# Antibody Fv replacements against an Immunity 53 family protein

Target, an Immunity 53 family protein from the PVC group (possibly a single domain): MEELKKLQKWYEDQCNGDWEHQYGVSINTLDNPGWTVMIDLNDTPLNNKQFETVAEGVGEKSIPESNNWIECKIENNQFVGVGGPDKLERIIEIFLNWANNTNL

Starting Fv, numbered sequentially along each chain: VH: EVQLVESGAEVKKPGSSVKVSCKASGGTSLVYTDSWVRQAPGQGLEWMGGIINIFLAANYAQKFQGRVTITADRSTSTVYMELSGLRSEDTAVYYCARADLIGHRREITLWGRGTLVTVSS VL: QSVLTQPPSASGTPGQRVTISCSGSSSYDERDHIYWYQQLPGTAPKLLIYRDNQRPSGVPDRFSGSKSGTSASLAISGLRSEDEADYYCATIDYREKAHVFGGGTKLTVL

Predicted complex (target, then binder):
């Protein structure tokens, strides 16, 4: 889909003969069920860029066994997005919208 | 690297309750379960229950159903276990333990050092 | 609850190979994985083997696991005095969403 092509382009833009040998992008499933998207930000323009945590349907506001949940944050120079089984594109979209926002 | 630290040892009278806490530090896990596992002196490991951080949903071993309550506070990275109606056979070391669910994993990979709860008349 | 049965003790001499068994009850699903934990005296358990036969980073290759049907084994080759510990097999009961531990095996190195 459109978001996957944009993520592929972002990854391609980070490749410089060095970064891609130490860092990268991983997408995995969760047994919960759900998705994880983990993107290394080390030595990219996104390093130290502020990210407002996204959290919906998690914690006290959660509905147990619900598929409708998502949480994205920056941790240890890494974007980490997790969400229910239908959230993969939404996680990628959150990352790309943040990554492409050049304000401040 | 995540570290789990349980609250300090306690001495309790039969019939009372105990609430043990476990604080996580230094971690980056986003989806995980925290379990409570106890070990009576000279005996084996016994899983009591666990909680998944995403939903704060707990489940319990049948043996402890109705006596144990597991809760968590996401803002302080702390999980709690409360055991009620204490008896002398509840004397044990209580461990908190974590399974990081990232990468289709379920096994416990991280254990606290344990805390002794003694039930003495 | 599912039951995992282990011998209560095992022994060996330095340099030998020791095997610790773990047997599941008839309700044990053969697709469920077996895990092994080592508990050195006075310490918390530590993951030794995951998914039947996989070693975490830092676990020597003289520790190996295997599974056949409802039975699993931990093998320790080149036995050393520091291997003296309690060993627990475990599984995760998918239906009950519960961890299940075997009764543990105390390994003595003579």
């Amino acid at each position: 889909m459109e978001e996957l092509k944009k993520l592929q382009k972002w990854y391609e833009d980070q490749c410089n003969g060095d970064w891609e040998h130490q860092y990268g992008v991983s997408i995995n499933t969760l047994d919960n069920p759900g998705w994880t998207v983990m993107i290394d930000l080390n030595d990219t323009p996104l390093n130290n860029k502020q990210f407002e945590t996204v959290a919906e349907g998690v914690g006290e506001k959660s509905i147990p066994e619900s598929n409708n949940w998502i949480e994205c944050k920056i941790e240890n120079n890494q974007f980490v997005g997790v969400g229910g089984p239908d959230k993969l594109e939404r996680i990628i979209e959150i990352f790309l919208n943040w990554a492409n926002n050049t304000n401040l | 690297e995540v570290q789990l630290v349980e609250s300090g040892a306690e001495v309790k009278k039969p019939g009372s309750s105990v609430k043990v806490s476990c604080k996580a530090s230094g971690g980056t896990s986003l989806v995980y379960t925290d379990s409570w596992v106890r070990q009576a002196p000279g005996q084996g490991l016994e899983w009591m229950g666990g909680i998944i951080n995403i939903f704060l949903a707990a489940n319990y071993a049948q043996k402890f159903q109705g006596r144990v309550t597991i809760t968590a506070d996401r803002s302080t990275s702390t999980v709690y276990m409360e055991l009620s109606g204490l008896r002398s056979e509840d004397t044990a070391v209580y461990y908190c333990a974590r399974a990081d669910l990232i990468g289709h994993r379920r096994e416990i990979t991280l254990w606290g050092r344990g805390t002794l709860v003694t039930v003495s008349s | 609850q599912s039951v995992l049965t282990q011998p209560p003790s095992a022994s060996g001499t330095p340099g030998q190979r020791v095997t610790i068994s773990c047997s599941g009850s008839s309700s044990y699903d053969e697709r469920d994985h077996i895990y092994w934990y080592q508990q050195l005296p006075g310490t918390a358990p530590k993951l030794l083997i995951y998914r039947d036969n996989q070693r975490p980073s830092g676990v020597p290759d003289r520790f190996s696991g295997s599974k056949s049907g409802t039975s699993a084994s931990l093998a320790i080759s080149g036995l050393r005095s520091e291997d003296e510990a309690d060993y627990y097999c475990a599984t995760i009961d998918y239906r009950e969403k519960a961890h299940v531990f075997g009764g543990g095996t105390k390994l003595t190195v003579l």

All structures and binding effects described here were computed, and none was measured experimentally.

## CDR-H1 and CDR-H2

In step 1, heavy-chain Ile52Trp/Ile54Leu gave essentially no change in predicted affinity. Trp52 rested against target Asn32, which isoleucine had only grazed, and Leu54 added target Val82 while keeping Val58, Trp69 and a backbone hydrogen bond with Gly59. The starting design remained the template, the running best on which each variant was built.

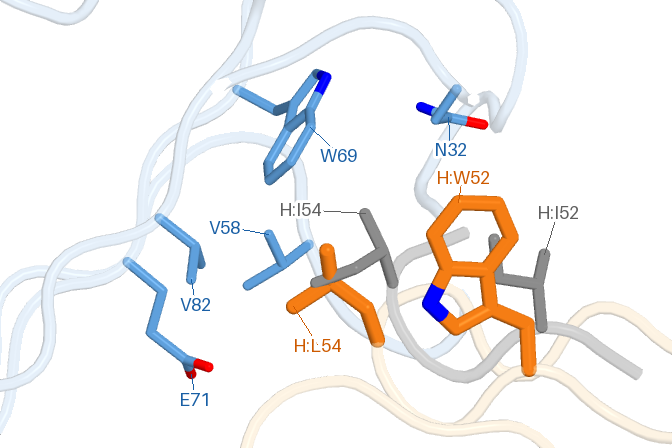
Heavy-chain Ile52Trp/Ile54Leu near target Asn32, Val58, Trp69 and Val82, with old side chains gray, new ones orange and target residues blue. Only one of the repeated predictions is pictured each time, with dashes for its possible hydrogen bonds; some don't hold up in repeat predictions, and the text doesn't count them.

Step 2 introduced heavy-chain Leu30Arg/Leu56Val, and modelled affinity was maintained. Leucine at position 30 had lain against target Glu71, Lys73, Val80 and Val82, whereas arginine met Met38 instead. The shorter Val56 kept target Gly59 but lost Glu60. Neither replacement was retained.

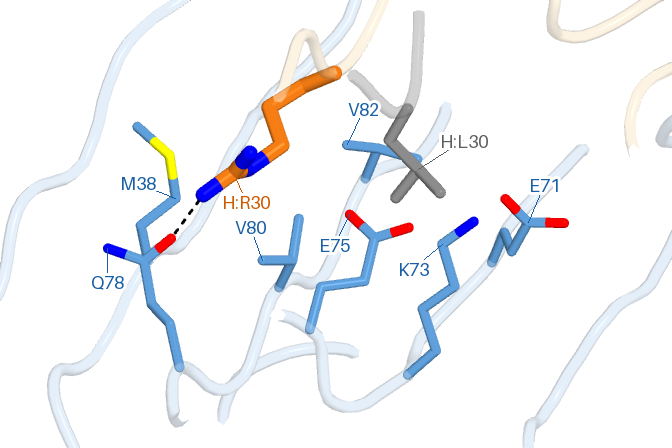
Heavy-chain Leu30Arg with target Met38, Glu71, Lys73, Val80 and Val82.

In the heavy-chain Leu30Arg/Val31Phe variant of step 3, predicted recognition was intact. Arg30 now formed salt bridges with target Glu71 and Glu75, perhaps offset by the like charge of nearby Lys73. Phe31 kept target Leu30 and exchanged Val82 for Asn32 and Trp69. The template was unchanged.

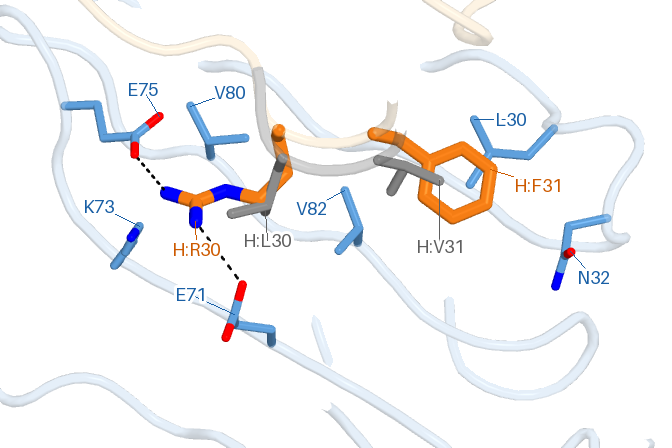
Heavy-chain Leu30Arg/Val31Phe with target Leu30, Asn32, Trp69, Glu71, Lys73 and Glu75.

## CDR-H3 and CDR-H1

Step 4, heavy-chain Thr28Trp/Ile102Asp, produced no appreciable change in computed affinity. Trp28 extended the contact with target Glu75 and Asn76 to Met38, Gln78 and Val80, while Asp102 largely gave up isoleucine's packing against target Thr36. The effects may have cancelled or both been small, and the pair was dropped.

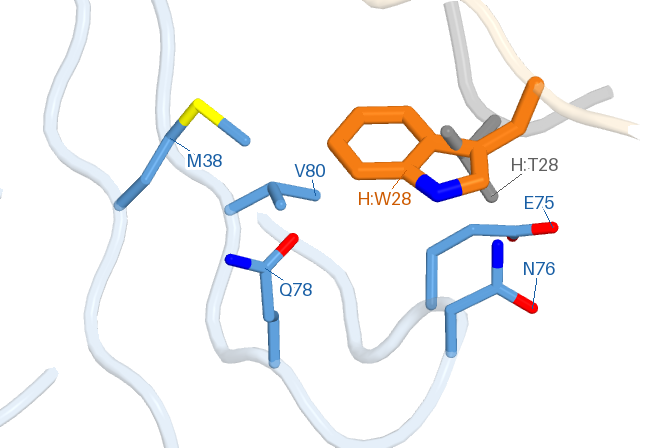
Heavy-chain Thr28Trp with target Met38, Glu75, Asn76, Gln78 and Val80.

Step 5 introduced heavy-chain Val31Ile/Gly103Ser, and predicted affinity improved. Where glycine had scarcely reached target Thr29, Ser103 hydrogen-bonded to it through both backbone and hydroxyl, and also to the backbone of target Leu30. Heavy-chain Leu101 gained a backbone bond with target Asp31, although heavy-chain His104 lost its contacts. Ile31 kept target Leu30 but left Val82. Pairing with the target strand plausibly helped, but neither replacement was tested alone. Both entered the template.

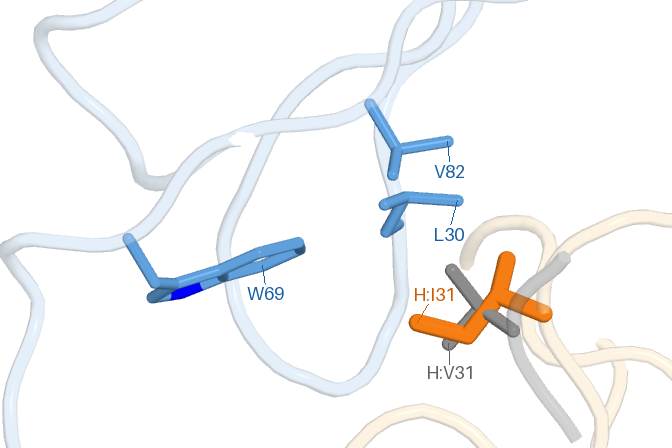
Heavy-chain Val31Ile with target Leu30, Trp69 and Val82.

In the heavy-chain Ile102Leu/Glu107Tyr variant of step 6, modelled recognition was better. Ile102 had only brushed target residues 29 to 31, whereas leucine, which branches farther from the backbone, settled against target Asn28. Position 107 made no lasting contact in either form, though an indirect contribution remained possible. Both were carried forward.

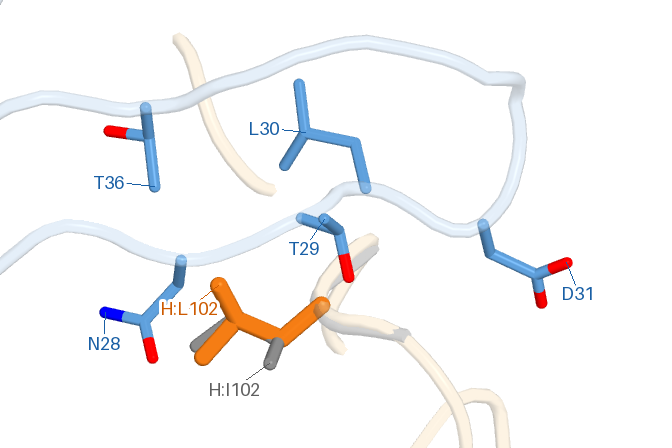
Heavy-chain Ile102Leu with target Asn28, Thr29, Leu30 and Asp31.

Step 7, heavy-chain Thr33Val/Ala99Gly, gave a gain in predicted affinity and became the template. Neither position consistently touched the target before or after, so direct contacts did not explain the gain. Heavy-chain Ile52, Phe55 and Ala57 newly gathered against target Pro64, with Phe55 no longer packed against target Asn32 and Ser62, suggesting an indirect adjustment of the loops.

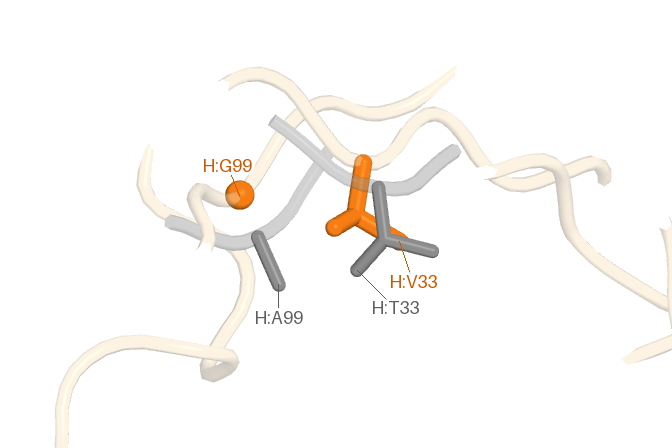
Heavy-chain Thr33Val/Ala99Gly, with no target residue near enough to draw.

## The heavy-chain loops and the light chain

Step 8 introduced heavy-chain Leu30Ile/Leu56Met, and computed affinity worsened greatly. Ile30 kept target Val80 and gained Met38 but lost Glu71, Lys73 and Val82, while Met56 lost target Glu60. Similar losses had been tolerated in step 2, so the cause may have lain in neighbouring contacts: heavy-chain Ile31 left target Met38, and heavy-chain Ile52 left target Pro64. The variant was discarded.

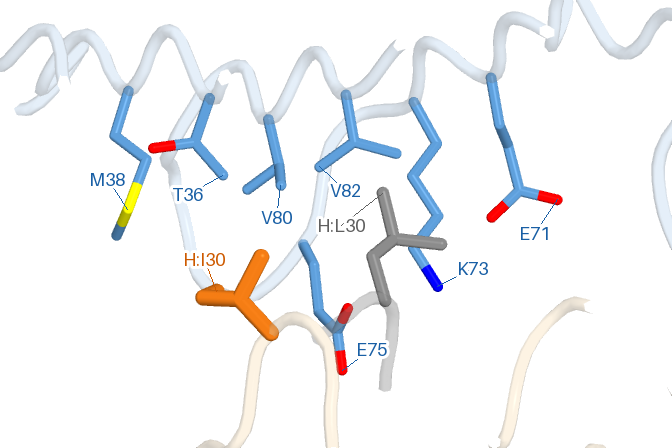
Heavy-chain Leu30Ile with target Met38, Glu71, Lys73, Val80 and Val82.

In step 9, with heavy-chain Asn53Tyr and light-chain His99Asn, predicted recognition was poorer. Neither site engaged the target in either form. However, heavy-chain Leu30 lost target Val80 and heavy-chain Ile52 lost target Pro64, consistent with an indirect disturbance. The template was kept.

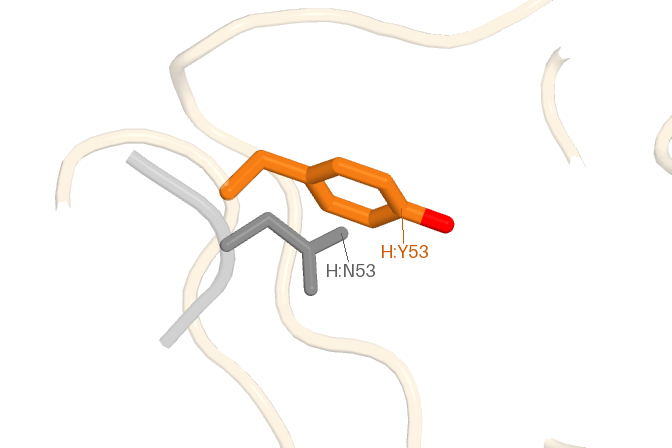
Heavy-chain Asn53Tyr, with no target residue within drawing range.

Step 10, light-chain Arg31Lys/Ile92Val, left modelled affinity about the same and was not adopted. Both replacements were conservative and lacked stable target contacts. The backbone hydrogen bond from heavy-chain Ser29 to target Glu75 disappeared, suggesting that it was dispensable.

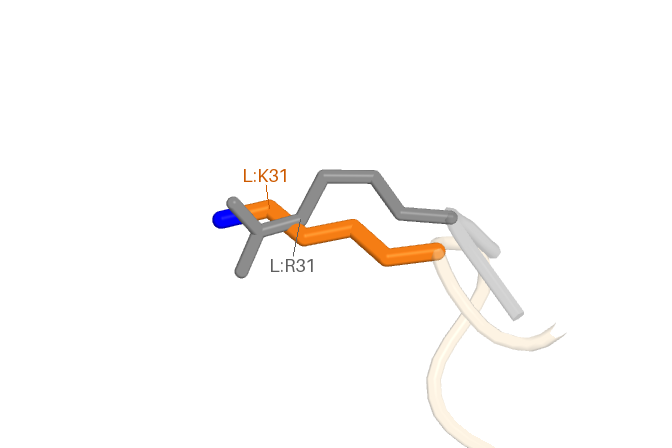
Light-chain Arg31Lys, with no target residue close enough to show.

Step 11 combined heavy-chain Asn53Tyr with light-chain Arg31Lys, and predicted affinity worsened. Neither residue engaged the target, yet the same contacts with target Val80 and Pro64 were lost as in step 9. Because Lys31 had been tolerated in step 10, the bulky Tyr53 was the likelier cause. The template stood.

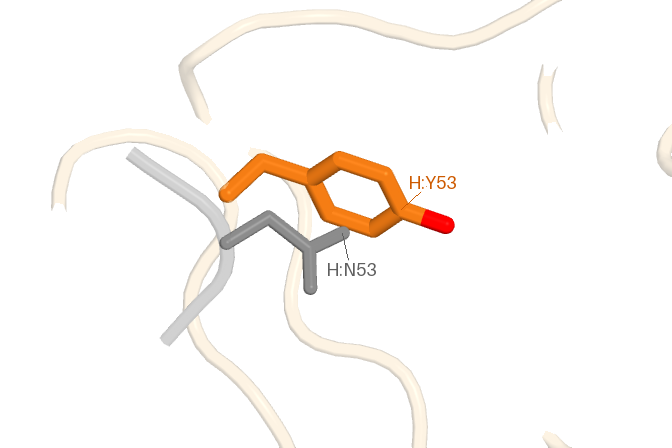
Heavy-chain Asn53Tyr, with no target residue near enough to appear.

## Contacts around target Trp69, Asp31 and Glu75

In the heavy-chain Leu30Ile/Phe55Leu variant of step 12, computed recognition was poorer. Ile30 shifted toward target Met38 as in step 8. Leu55 preserved phenylalanine's contacts with target Val58 and Trp69 and its backbone bond to Ser62, but lost Pro64. Aromatic rings stack well on proline, which may have mattered here. Neither replacement was kept.

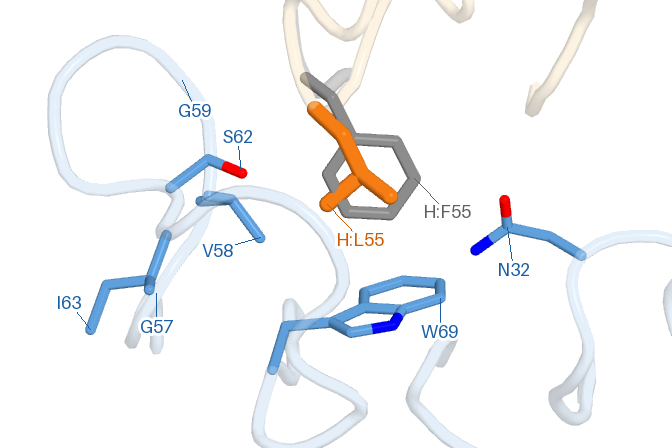
Heavy-chain Phe55Leu with target Val58, Ser62 and Trp69.

Step 13, heavy-chain Phe55Leu/Arg106Met, brought a loss in predicted affinity and was set aside. Leu55 again lacked target Pro64. Met106 still lay against target Asp31 but, being uncharged, could not reproduce arginine's salt bridge. Either change could have accounted for the decline.

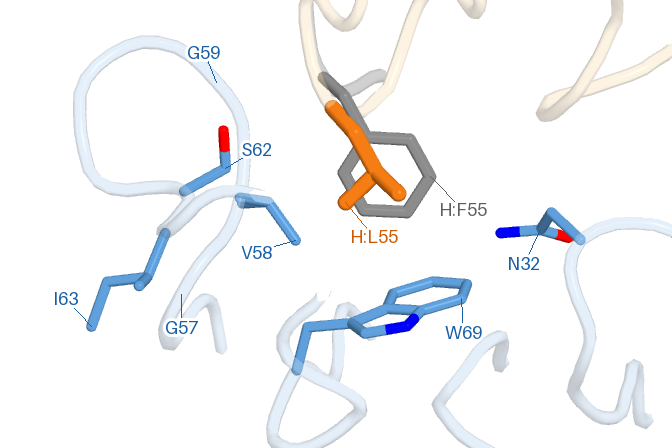
Heavy-chain Phe55Leu with target Asn32, Val58, Ser62 and Trp69.

Step 14 introduced heavy-chain Thr28Ile/Ile31Ser, and modelled affinity fell sharply. In the template, Thr28 hydrogen-bonded to target Glu75 and Ile31 rested on target Met38. Isoleucine lacked the hydroxyl for the first interaction and serine the nonpolar bulk for the second. Heavy-chain Ile52 and Phe55 also left target Pro64, and the variant was rejected.

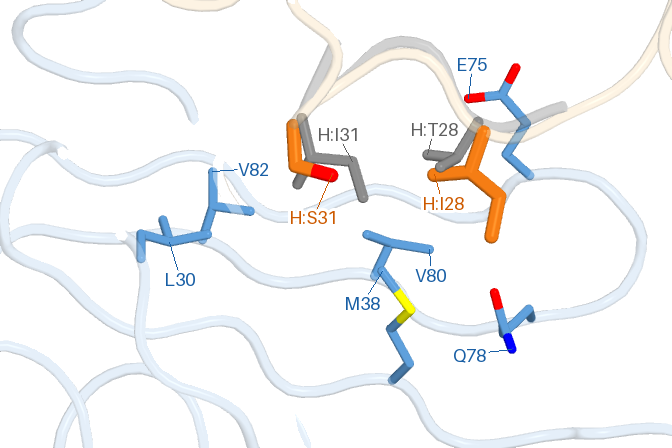
Heavy-chain Thr28Ile/Ile31Ser with target Leu30, Met38 and Glu75.

In the heavy-chain Phe55Tyr/Leu101Phe variant of step 15, predicted recognition was much poorer. Tyr55 formed hydrogen bonds with target Asn32, Trp69 and the Ser66 backbone, but gave up packing against Val58, Pro64 and Trp69. Phe101 lost leucine's contact with target Leu30 and its backbone bond with Asp31. The new polar bonds apparently did not compensate, and the template was retained.

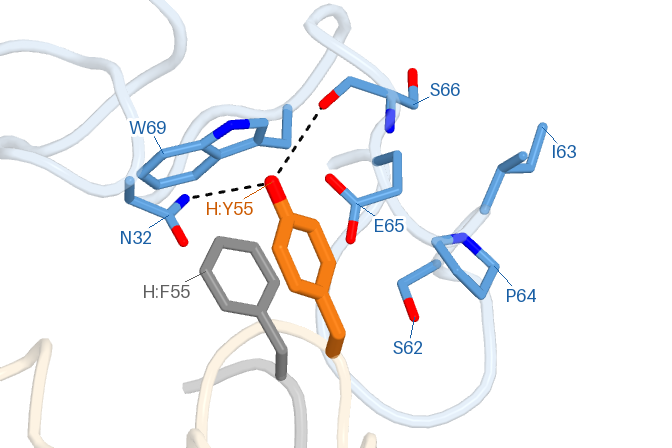
Heavy-chain Phe55Tyr with target Asn32, Pro64, Ser66 and Trp69.

Step 16, heavy-chain Leu56Tyr/Arg106Tyr, caused a large loss in computed affinity and was discarded. Tyr56 kept target Gly59 and Glu60, but Tyr106 hardly reached target Asp31, forfeiting that salt bridge. Another, between light-chain Lys97 and target Glu65, also vanished. Weaker charge pairing was a plausible cause, although Tyr56 could have contributed.

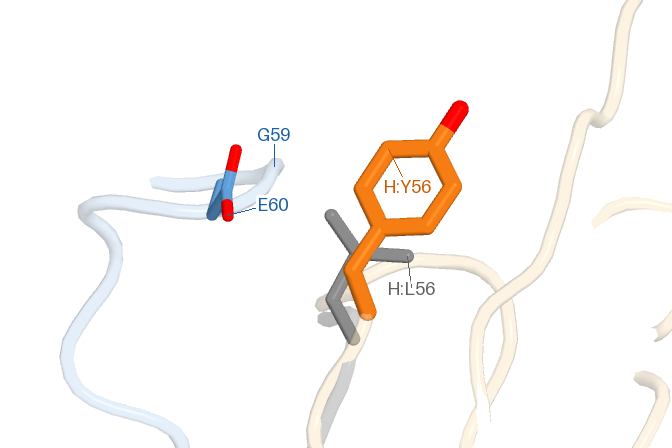
Heavy-chain Leu56Tyr with target Gly59 and Glu60.

Step 17 introduced heavy-chain Gly27Met/Ser103Arg, and predicted affinity worsened greatly. Met27 made fuller contact with target Asn76 than glycine had, but Arg103 lost all of serine's hydrogen bonds to target Thr29 and found no stable partner. Arginine was probably too large for that close approach. The template was unchanged.

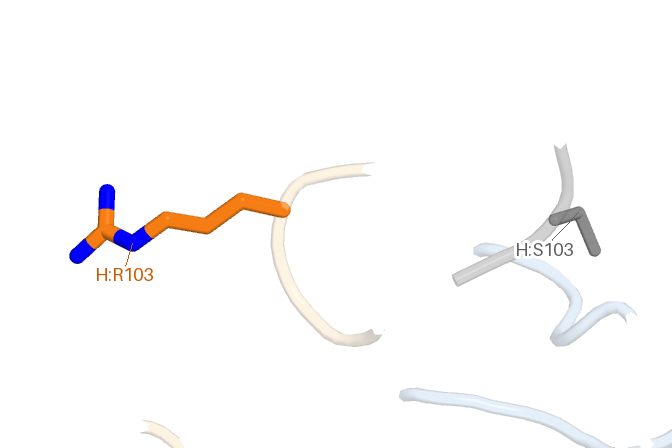
Heavy-chain Ser103Arg, with the old binder overlaid on the new pose and no target residue near enough to draw.

In the heavy-chain Ser29Val/Leu30Phe variant of step 18, modelled recognition was poorer. Val29 lost the backbone bond to target Glu75, and Phe30 kept none of leucine's contacts with target Glu71, Lys73, Val80 and Val82, perhaps because the rigid ring fitted poorly. CDR-H2 also released target Pro64. The pair was not retained.

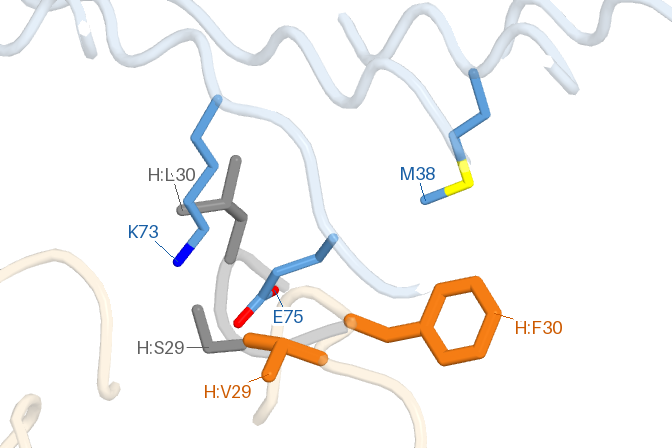
Heavy-chain Ser29Val/Leu30Phe with target Met38, Lys73 and Glu75, the old binder overlaid on the new pose.

## The interface as a whole

The best design was the template from step 7, carrying heavy-chain Val31Ile/Thr33Val/Ala99Gly/Ile102Leu/Gly103Ser/Glu107Tyr. It was predicted to bind far better than the starting Fv, and its interface was modelled with confidence.

Final sequence: VH: EVQLVESGAEVKKPGSSVKVSCKASGGTSLIYVDSWVRQAPGQGLEWMGGIINIFLAANYAQKFQGRVTITADRSTSTVYMELSGLRSEDTAVYYCARGDLLSHRRYITLWGRGTLVTVSS VL: QSVLTQPPSASGTPGQRVTISCSGSSSYDERDHIYWYQQLPGTAPKLLIYRDNQRPSGVPDRFSGSKSGTSASLAISGLRSEDEADYYCATIDYREKAHVFGGGTKLTVL

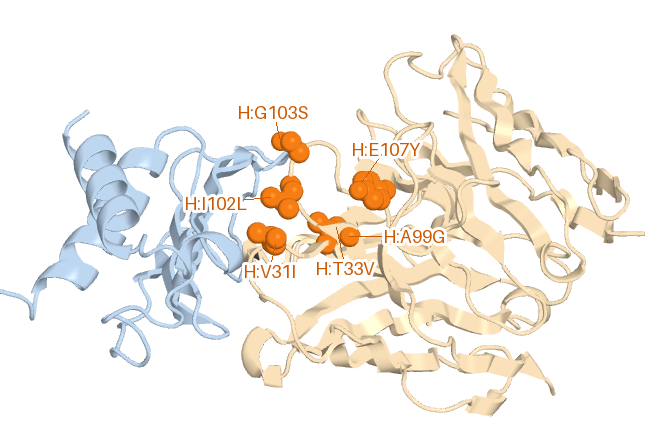
The final complex, with the target pale blue, the binder pale orange and side chains that differ from the start as orange spheres.

The predictions favored an interface carried by the heavy chain. In CDR-H3, this meant a small hydrogen-bonding Ser103 against target Thr29, leucines at 101 and 102 along target residues 28 to 32, and a positive Arg106 at target Asp31. In CDR-H2, it meant nonpolar Ile52, Ile54, Phe55 and Ala57 around target Val58, Pro64 and Trp69. In CDR-H1, it meant a hydroxyl at 28 for target Glu75, leucine at 30 over target Val80 and Val82 (arginine was tolerated on the starting design), and a hydrophobic residue at 31. Heavy-chain Val33, Gly99 and Tyr107 accompanied gains without direct contact, and light-chain Lys97 paired with target Glu65.

Although every replacement was tested in a pair, the predictions argued against heavy-chain designs with isoleucine or phenylalanine at 30, leucine or tyrosine at 55, bulkier residues at 53, 56, 101 or 103, a nonpolar 28 combined with a small polar 31, or an uncharged residue at 106.